# Fitting a nanobody to the loop and helices of MmlI

One loop glutamate stands out at this site on MmlI, the 4-methylmuconolactone methylisomerase of Cupriavidus: the starting nanobody engages both its charged side chain and its backbone. All structures and binding effects described here are computed predictions, not measurements.

Target: MIRMLYLLVKPEGMSDDTFRAECLRHDEMSRGVPGLHKYEVRLVAEQPTDTHVPFFDIGHVDAIGECWFENEAAYESYLASDIRKEWFEHGKTFIGQLKPFRTAPVSGDDNVAG

Starting nanobody: QVQLQESGGGLVQAGGSLRLSCAASGTIDGIIMMGWYRQAPGKEREFVAAIYSGGPPSYADSVKGRFTISRDNAKNTVYLQMNSLKPEDTAVYYCAVVVFNERRGRRSFYWGQGTQVTVSS

This is the structural model for those sequences.
């Protein structure tokens, strides 16, 4: 699996209620997107600042999104398709800023990065 | 800053037509979406239609085939042609615009003041 993680900041002037509604619409639309195995979006409920390790301030974040692709061919098909579909254009409506990460599993062992 | 001027609402009988307009002015370089939402009494504001800087227009399922969104780029104006109107289309219709501001590196979202559409049976 290829897993892309996204930090999302809503557009300036958009209410939390409108952002939540557009996140839901984006999730519903995702089921028709070629090459996309799964999409998930979660609202950030809080950003705690009291940690047991030095705090890393990334600024305000409204949601965390994740896309899953079965393999590199699926990901390339997703990227190479004529991406003027409603789903990509809808993203322009409710995503004010985006920070993407392409992730990898920790070394194939059962250990979770700790 | 972006200002939105809506027009074209009113009272119409079921089966009739209306055309809504929304003119955008101000800091409008980088418009990436112009669209319409609506809010019926006691309901949440819902998406109706949008036209983007790329790709095809988008419509809510409830209006597909009856409503058509279009844009005049020279006037920075979006239109919503509403045909075969039904009483359930009765709502305040709000223009919405998304602008990308390169200096701020963030998109901004703006509402119009809304225009009432009333469809009598």
């Amino acid at each position: 699996m290829i897993r892309m993680l996204y930090l999302l900041v809503k557009p300036e002037g958009m209410s939390d209620d409108t952002f939540r509604a557009e996140c839901l619409r984006h999730d519903e639309m995702s089921r028709g997107v070629p090459g996309l195995h799964k999409y998930e979006v979660r609202l950030v409920a809080e950003q705690p600042t009291d940690t047991h390790v030095p705090f890393f301030d990334i600024g305000h974040v409204d949601a965390i999104g994740e896309c899953w692709f079965e393999n590199e061919a699926a990901y390339e098909s997703y990227l190479a398709s004529d991406i003027r579909k409603e789903w990509f254009e809808h993203g322009k409506t409710f995503i004010g800023q985006l920070k993407p990460f392409r992730t990898a599993p920790v070394s194939g062992d059962d250990n979770v990065a700790g | 800053q972006v200002q939105l001027q809506e027009s074209g609402g009113g009272l119409v009988q079921a089966g009739g037509s209306l055309r809504l307009s929304c003119a955008a002015s101000g800091t409008i370089d980088g418009i990436i979406m112009m669209g319409w939402y609506r809010q019926a009494p006691g309901k949440e504001r819902e998406f109706v239609a949008a036209i983007y800087s790329g790709g095809p227009p988008s419509y809510a399922d409830s209006v597909k085939g009856r409503f058509t969104i279009s844009r005049d780029n020279a006037k920075n104006t979006v239109y919503l042609q509403m045909n075969s109107l039904k009483p359930e289309d009765t709502a305040v219709y709000y223009c919405a615009v998304v602008v990308f501001n390169e200096r701020r590196g963030r998109r901004s979202f703006y509402w119009g003041q809304g225009t009432q559409v009333t469809v009598s049976s």

That glutamate is target Glu12, and the binder's CDR3 runs between it and target Gly96 and Gln97. CDR1 and CDR2 lie against the target helix carrying Glu89 to Thr93, while the binder's framework residues Tyr37 and Phe47 meet target Glu22 and Arg25. Each step changes the parent, meaning the best design so far.

## 1. M33W, G55L, R106M

Binder Met33 rests on target Thr93, and Gly55 grazes target Glu89. Binder Arg106 hydrogen-bonds to the backbone of target Lys10 and lies along Glu12, Gly96 and Gln97. Predicted binding is much weaker, so the parent stays. Trp33 keeps its contact and Leu55 packs against Glu89, but Met106 loses the hydrogen bond, one possible cause.

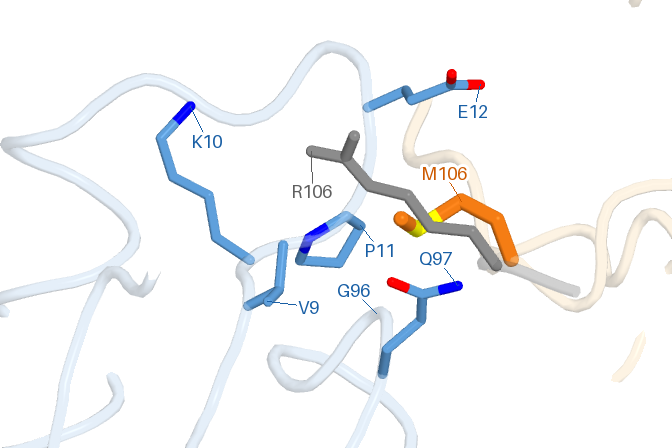
R106M near target Lys10, Glu12 and Gln97, with the old side chain gray, the new one orange and target residues blue. Throughout, dashed lines are the polar contacts of just the one model drawn; only those that persist from model to model count as bonds in the text.

## 2. S58F

Ser58, in CDR2, only brushes target Arg25. With phenylalanine there, the nanobody is far less likely to bind, by the model, and the change is dropped. No reliable pose emerges, and serine's faint contact does not explain why.

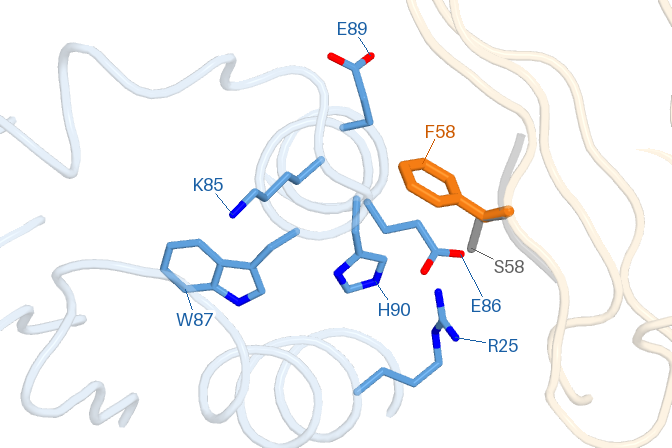
S58F laid onto the parent's pose, near target Arg25, Glu86 and His90.

## 3. F109Q

CDR3's Phe109 pairs its backbone with that of target Glu12 and leans on target Met14. Computed binding goes down sharply, and phenylalanine stays. The variant cannot be placed with confidence; a polar amide is probably a poor partner for the greasy methionine.

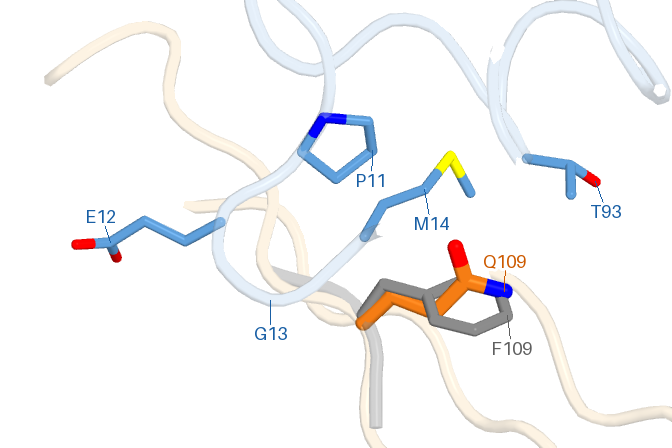
F109Q laid onto the parent's pose, near target Glu12 and Met14.

## 4. I32P, G54V, G55Y

Ile32 of CDR1 lies against target Lys92. In CDR2, both glycines skim target Glu89, and Gly54 also Lys92. The set is predicted to destabilize the complex greatly and is discarded. Without a dependable pose, backbone strain from proline and crowding at the glycine positions are only guesses.

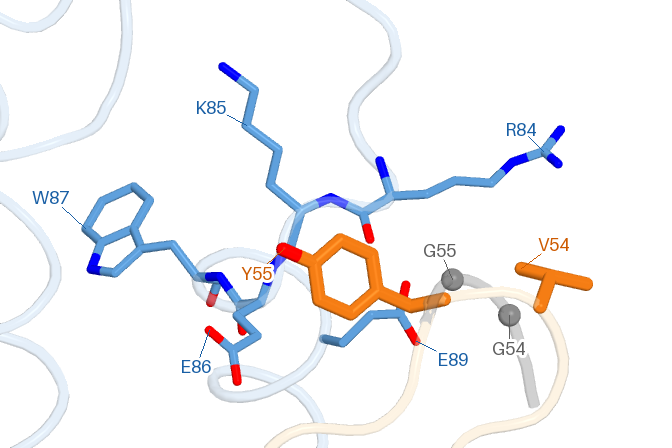
G55Y and G54V laid onto the parent's pose, near target Lys85 and Glu89.

## 5. P56V, R106Q, F109L

CDR2's Pro56 has no lasting contact, while binder Arg106 and Phe109 hold the target loop from Lys10 to Met14. Predicted binding is weaker, and the parent stands. Val56 reaches target Glu86, and Leu109 keeps the backbone pairing while touching target Gly13 and Met14. Gln106, like methionine, misses the Lys10 bond, which may outweigh the gains.

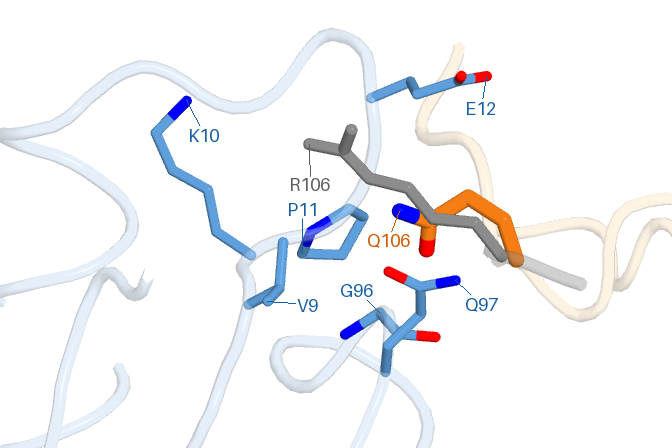
R106Q near target Lys10, Glu12 and Gln97.

## 6. G105N

Gly105 in CDR3 uses its backbone to hydrogen-bond with target Gln97. The change is predicted to boost binding and enters the parent. Asn105 keeps that bond, binder Arg107 gains one to the backbone of target Gly91, and binder Met33 eases off target Thr93. Asparagine adds no contact itself, so it may act through loop shape.

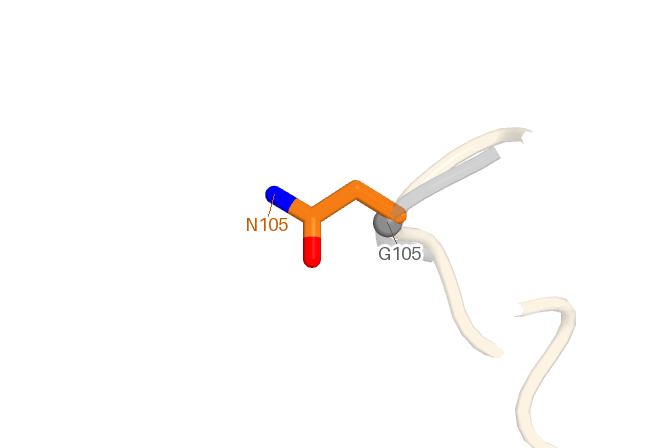
G105N, with no target residue close enough to be drawn.

## 7. R107D

Binder Arg107 pairs backbone to backbone with target Glu12 and Gly96, bonds to the backbones of Gly91 and Ile95, and lies against Lys92. The model makes this variant far less likely to bind, so arginine remains. No trustworthy pose results. Carbonyls at a helix end generally welcome a positive donor and would probably repel aspartate.

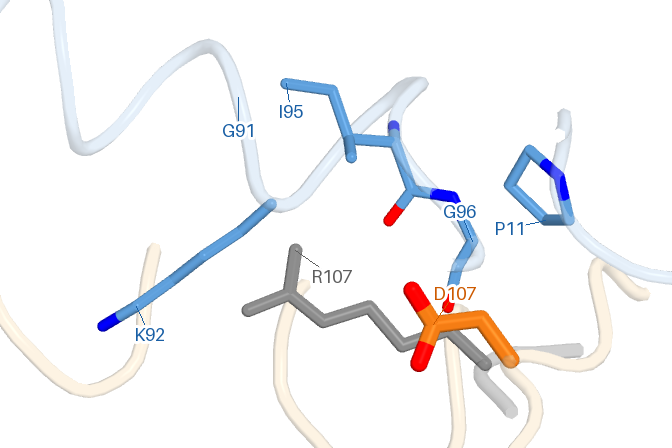
R107D laid onto the parent's pose, near target Gly91, Lys92 and Ile95.

## 8. P56G

In the current parent, Pro56 touches target Glu86. Computed binding is about the same, and proline is retained. Glycine makes no steady contact, suggesting that proline's packing is worth little.

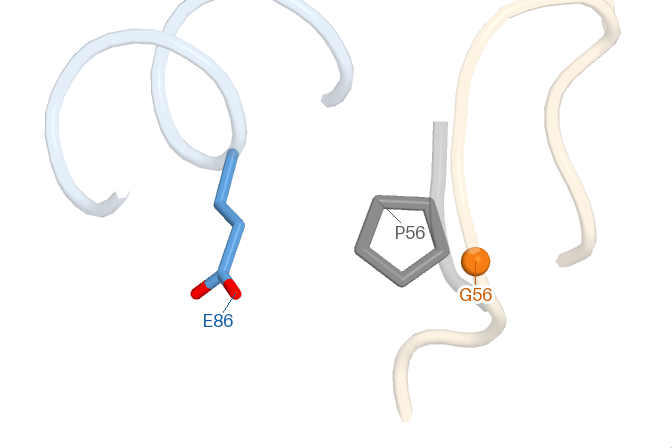
P56G beside target Glu86.

## 9. I32L, G54F, G55S, R107F

Binder Ile32 and Arg107 both touch target Lys92; Gly54 grazes target Glu89, to which Gly55 now makes a backbone hydrogen bond. The changes are predicted to diminish binding, and none is kept. Phe54 and Ser55 pack against Glu89, but Leu32 loses its contact. Phe107 preserves the backbone pairing without arginine's bonds to target Gly91 and Ile95, plausibly part of the cost.

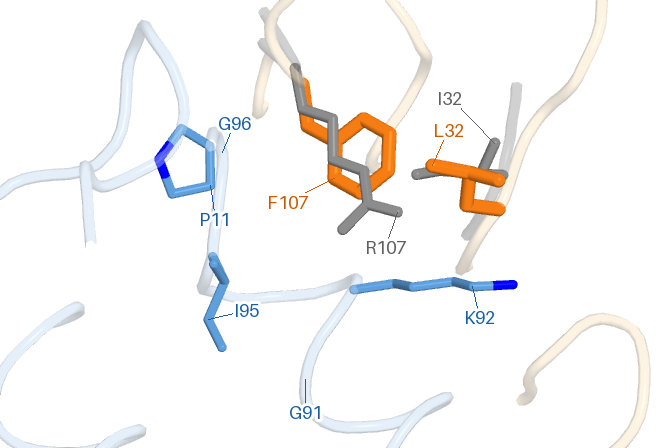
R107F and I32L near target Gly91, Lys92 and Ile95.

## 10. S53P, G54R, G55L, R106H

Binder Ser53 hydrogen-bonds to target Lys92, the glycines sit by target Glu89, and Arg106 holds target Lys10. Computed binding falls steeply, leaving the parent in place. The pose is uncertain, but proline cannot replace serine's hydroxyl, and histidine may be too short to reach Lys10.

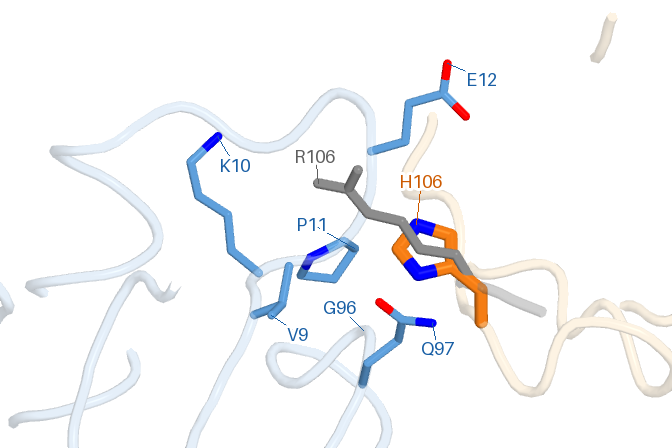
R106H laid onto the parent's pose, near target Lys10 and Glu12.

## 11. R104A

CDR3's Arg104 forms a salt bridge with target Glu12. Predicted binding hardly moves, and the parent is unchanged. Ala104 gives up the bridge and merely brushes target Gln97, so this charge pair appears dispensable.

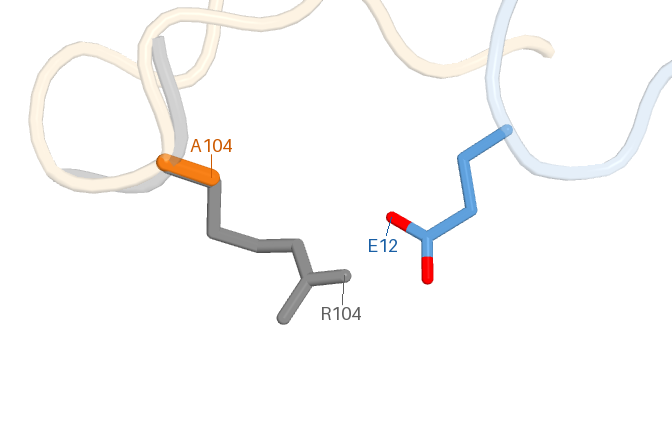
R104A beside target Glu12.

## 12. P56D, S108I, F109H

Binder Pro56 touches target Glu86, Ser108 hydrogen-bonds to target Glu12, and Phe109 covers target Met14. This variant is less likely to bind, by the model, and is set aside. His109 keeps phenylalanine's contacts, Ile108 trades the bond for packing, and Asp56 only grazes target Lys85. Repulsion between aspartate and Glu86 may contribute, as may the lost bonds to target Gly91 and Lys92.

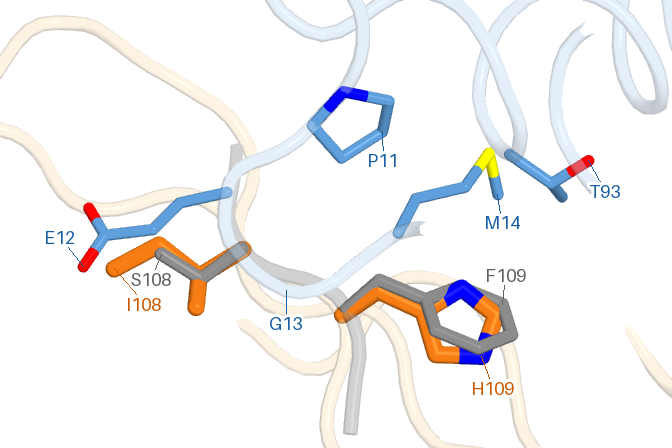
F109H and S108I near target Glu12 and Met14.

## 13. S108R

Here binder Ser108, hydrogen-bonded to target Glu12, changes alone. Computed binding stays roughly level, and serine is kept. Arg108 packs against the glutamate without forming a salt bridge, while its neighbors lose bonds to target Lys10 and Gly96. The contacts do not explain why those losses are tolerated.

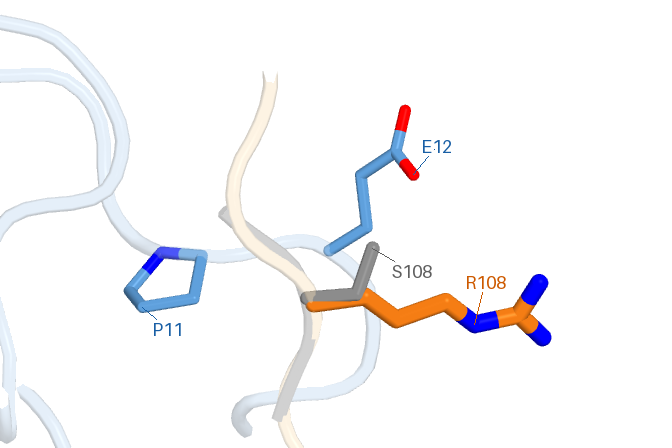
S108R near target Pro11 and Glu12.

## 14. I32V, P56I, P57I, R104K

Binder Ile32 meets target Lys92, Pro56 meets target Glu86, Pro57 has no steady partner, and Arg104 bridges to target Glu12. Together the changes are predicted to stabilize the complex, and all are carried forward. Val32 and Lys104 preserve the old interactions, and Ile57 skims Glu86. Ile56 spreads across target Lys85, Glu86 and Glu89; covering their aliphatic stems may help, though no change is isolated.

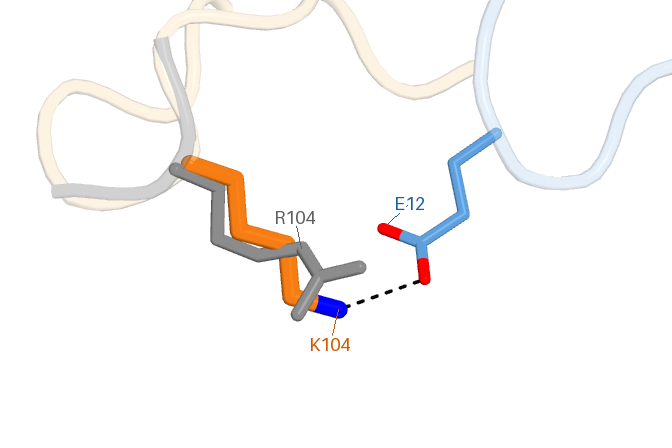
R104K beside target Glu12.

## 15. Y52R, G54P, F109T

CDR2's Tyr52 nestles among target Glu89, His90 and Lys92 and hydrogen-bonds to Thr93. Binder Gly54 skims the same helix, and Phe109 covers target Met14. Predicted binding is far weaker, so the parent holds. No convincing pose is found; removing aromatic rings from both helix and loop is a plausible cause.

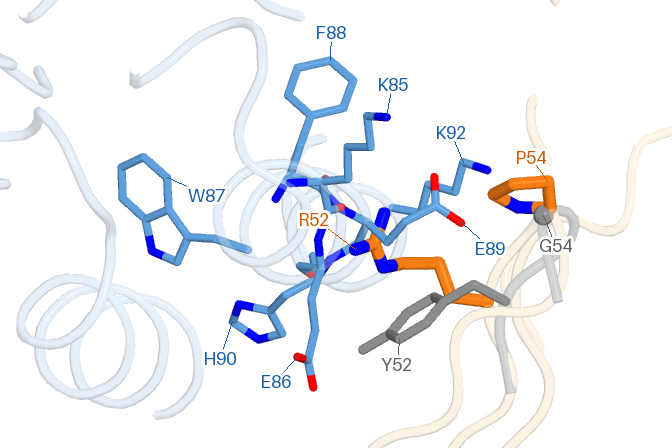
Y52R and G54P laid onto the parent's pose, near target Glu89, His90 and Lys92.

## 16. Y52R, S53Y, I56L, R107M

Binder Tyr52, Ser53 and Ile56 line the target from Lys85 to Thr93, and Arg107 bonds to the helix end. The set is predicted to diminish binding greatly and is not adopted. Arg52 brings its positive charge near target Arg25, Tyr53 loses the bond to target Lys92, and Leu56 leaves Lys85. Met107 retains the backbone pairing but not the bonds to target Gly91 and Ile95. Repulsion and lost hydrogen bonds probably combine.

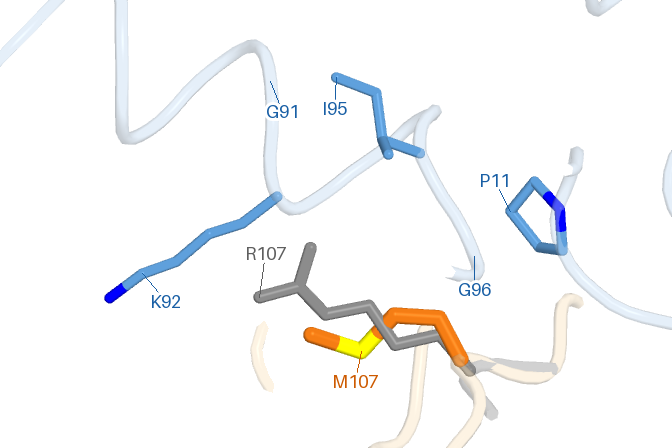
R107M near target Pro11, Gly91 and Gly96.

## 17. M33K, Y52N, G54R, I56T

Binder Met33 and Gly54 lightly touch target Lys92, while Tyr52 and Ile56 pack around target Glu89. Computed binding goes far down, and the parent remains. With no reliable pose, I can only suspect that smaller polar residues sacrifice packing and that new positive charges sit badly near Lys92.

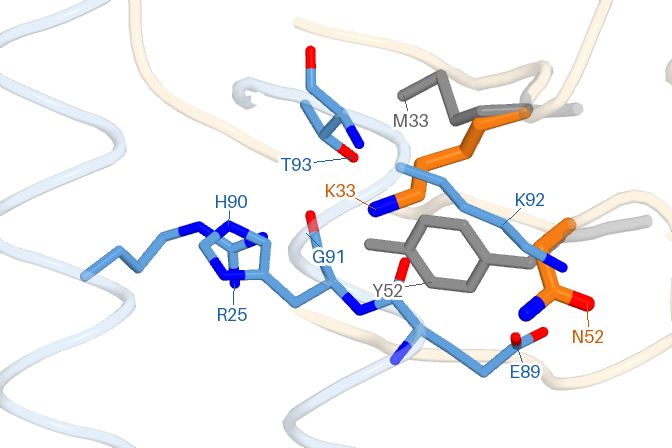
Y52N and M33K laid onto the parent's pose, near target His90, Lys92 and Thr93.

## 18. G54S, S58F, E102P

Binder Gly54 grazes target Glu89 and Lys92, Ser58 brushes target Arg25, and CDR3's Glu102 has no steady contact. Predicted binding is stronger, and all three are kept. Ser54 hydrogen-bonds to Glu89, Phe58 settles against target Met29, Glu86 and His90, and Pro102 stays off the target. Binder Ser53 and Arg107 lose their bonds to target Lys92 and Gly91, respectively.

Alone, S58F sharply lowered predicted binding in step 2, so its effect seems to depend on context. The reshaped CDR2 may now position the ring, and Pro102 may stiffen CDR3, but the contributions cannot be separated.

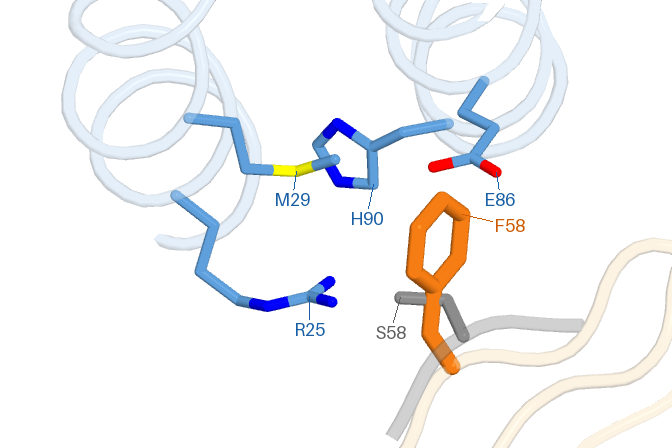
S58F near target Met29, Glu86 and His90.

## The best design

The best design carries I32V, G54S, P56I, P57I, S58F, E102P, R104K and G105N. By the model it is far more likely to bind than the start, with a confidently predicted interface.

Final nanobody: QVQLQESGGGLVQAGGSLRLSCAASGTIDGIVMMGWYRQAPGKEREFVAAIYSSGIIFYADSVKGRFTISRDNAKNTVYLQMNSLKPEDTAVYYCAVVVFNPRKNRRSFYWGQGTQVTVSS

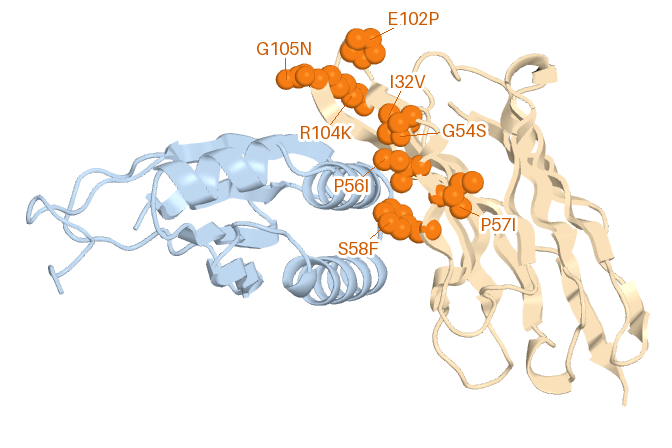
The whole final complex, target pale blue and binder pale orange, with side chains that differ from the start as orange spheres.

## What this target wants

At the target's Glu12 loop, the predictions favor backbone pairing through binder positions 107 and 109. Single changes support arginine at 107, donating hydrogen bonds to the target backbone, and phenylalanine at 109, against target Met14. Asparagine is preferred over glycine at 105. Arginine also seems favored at 106, though it was only replaced in combinations, while 104 and 108 are more tolerant.

Along the helices, the predictions favor hydrophobic packing edged with hydrogen bonds: binder Tyr52, Ile56 and, in a suitable CDR2, Phe58, with small residues at 54 and 55. That evidence comes mostly from grouped changes. The binder's untested framework residues Tyr37, Glu44 and Phe47 complete the interface at target Glu22, Arg20 and Arg25.

The predictions argue against aspartate at binder position 107 and glutamine at 109 and, less directly, against positive charge at 52, negative charge at 56 and bulk at 54 or 55.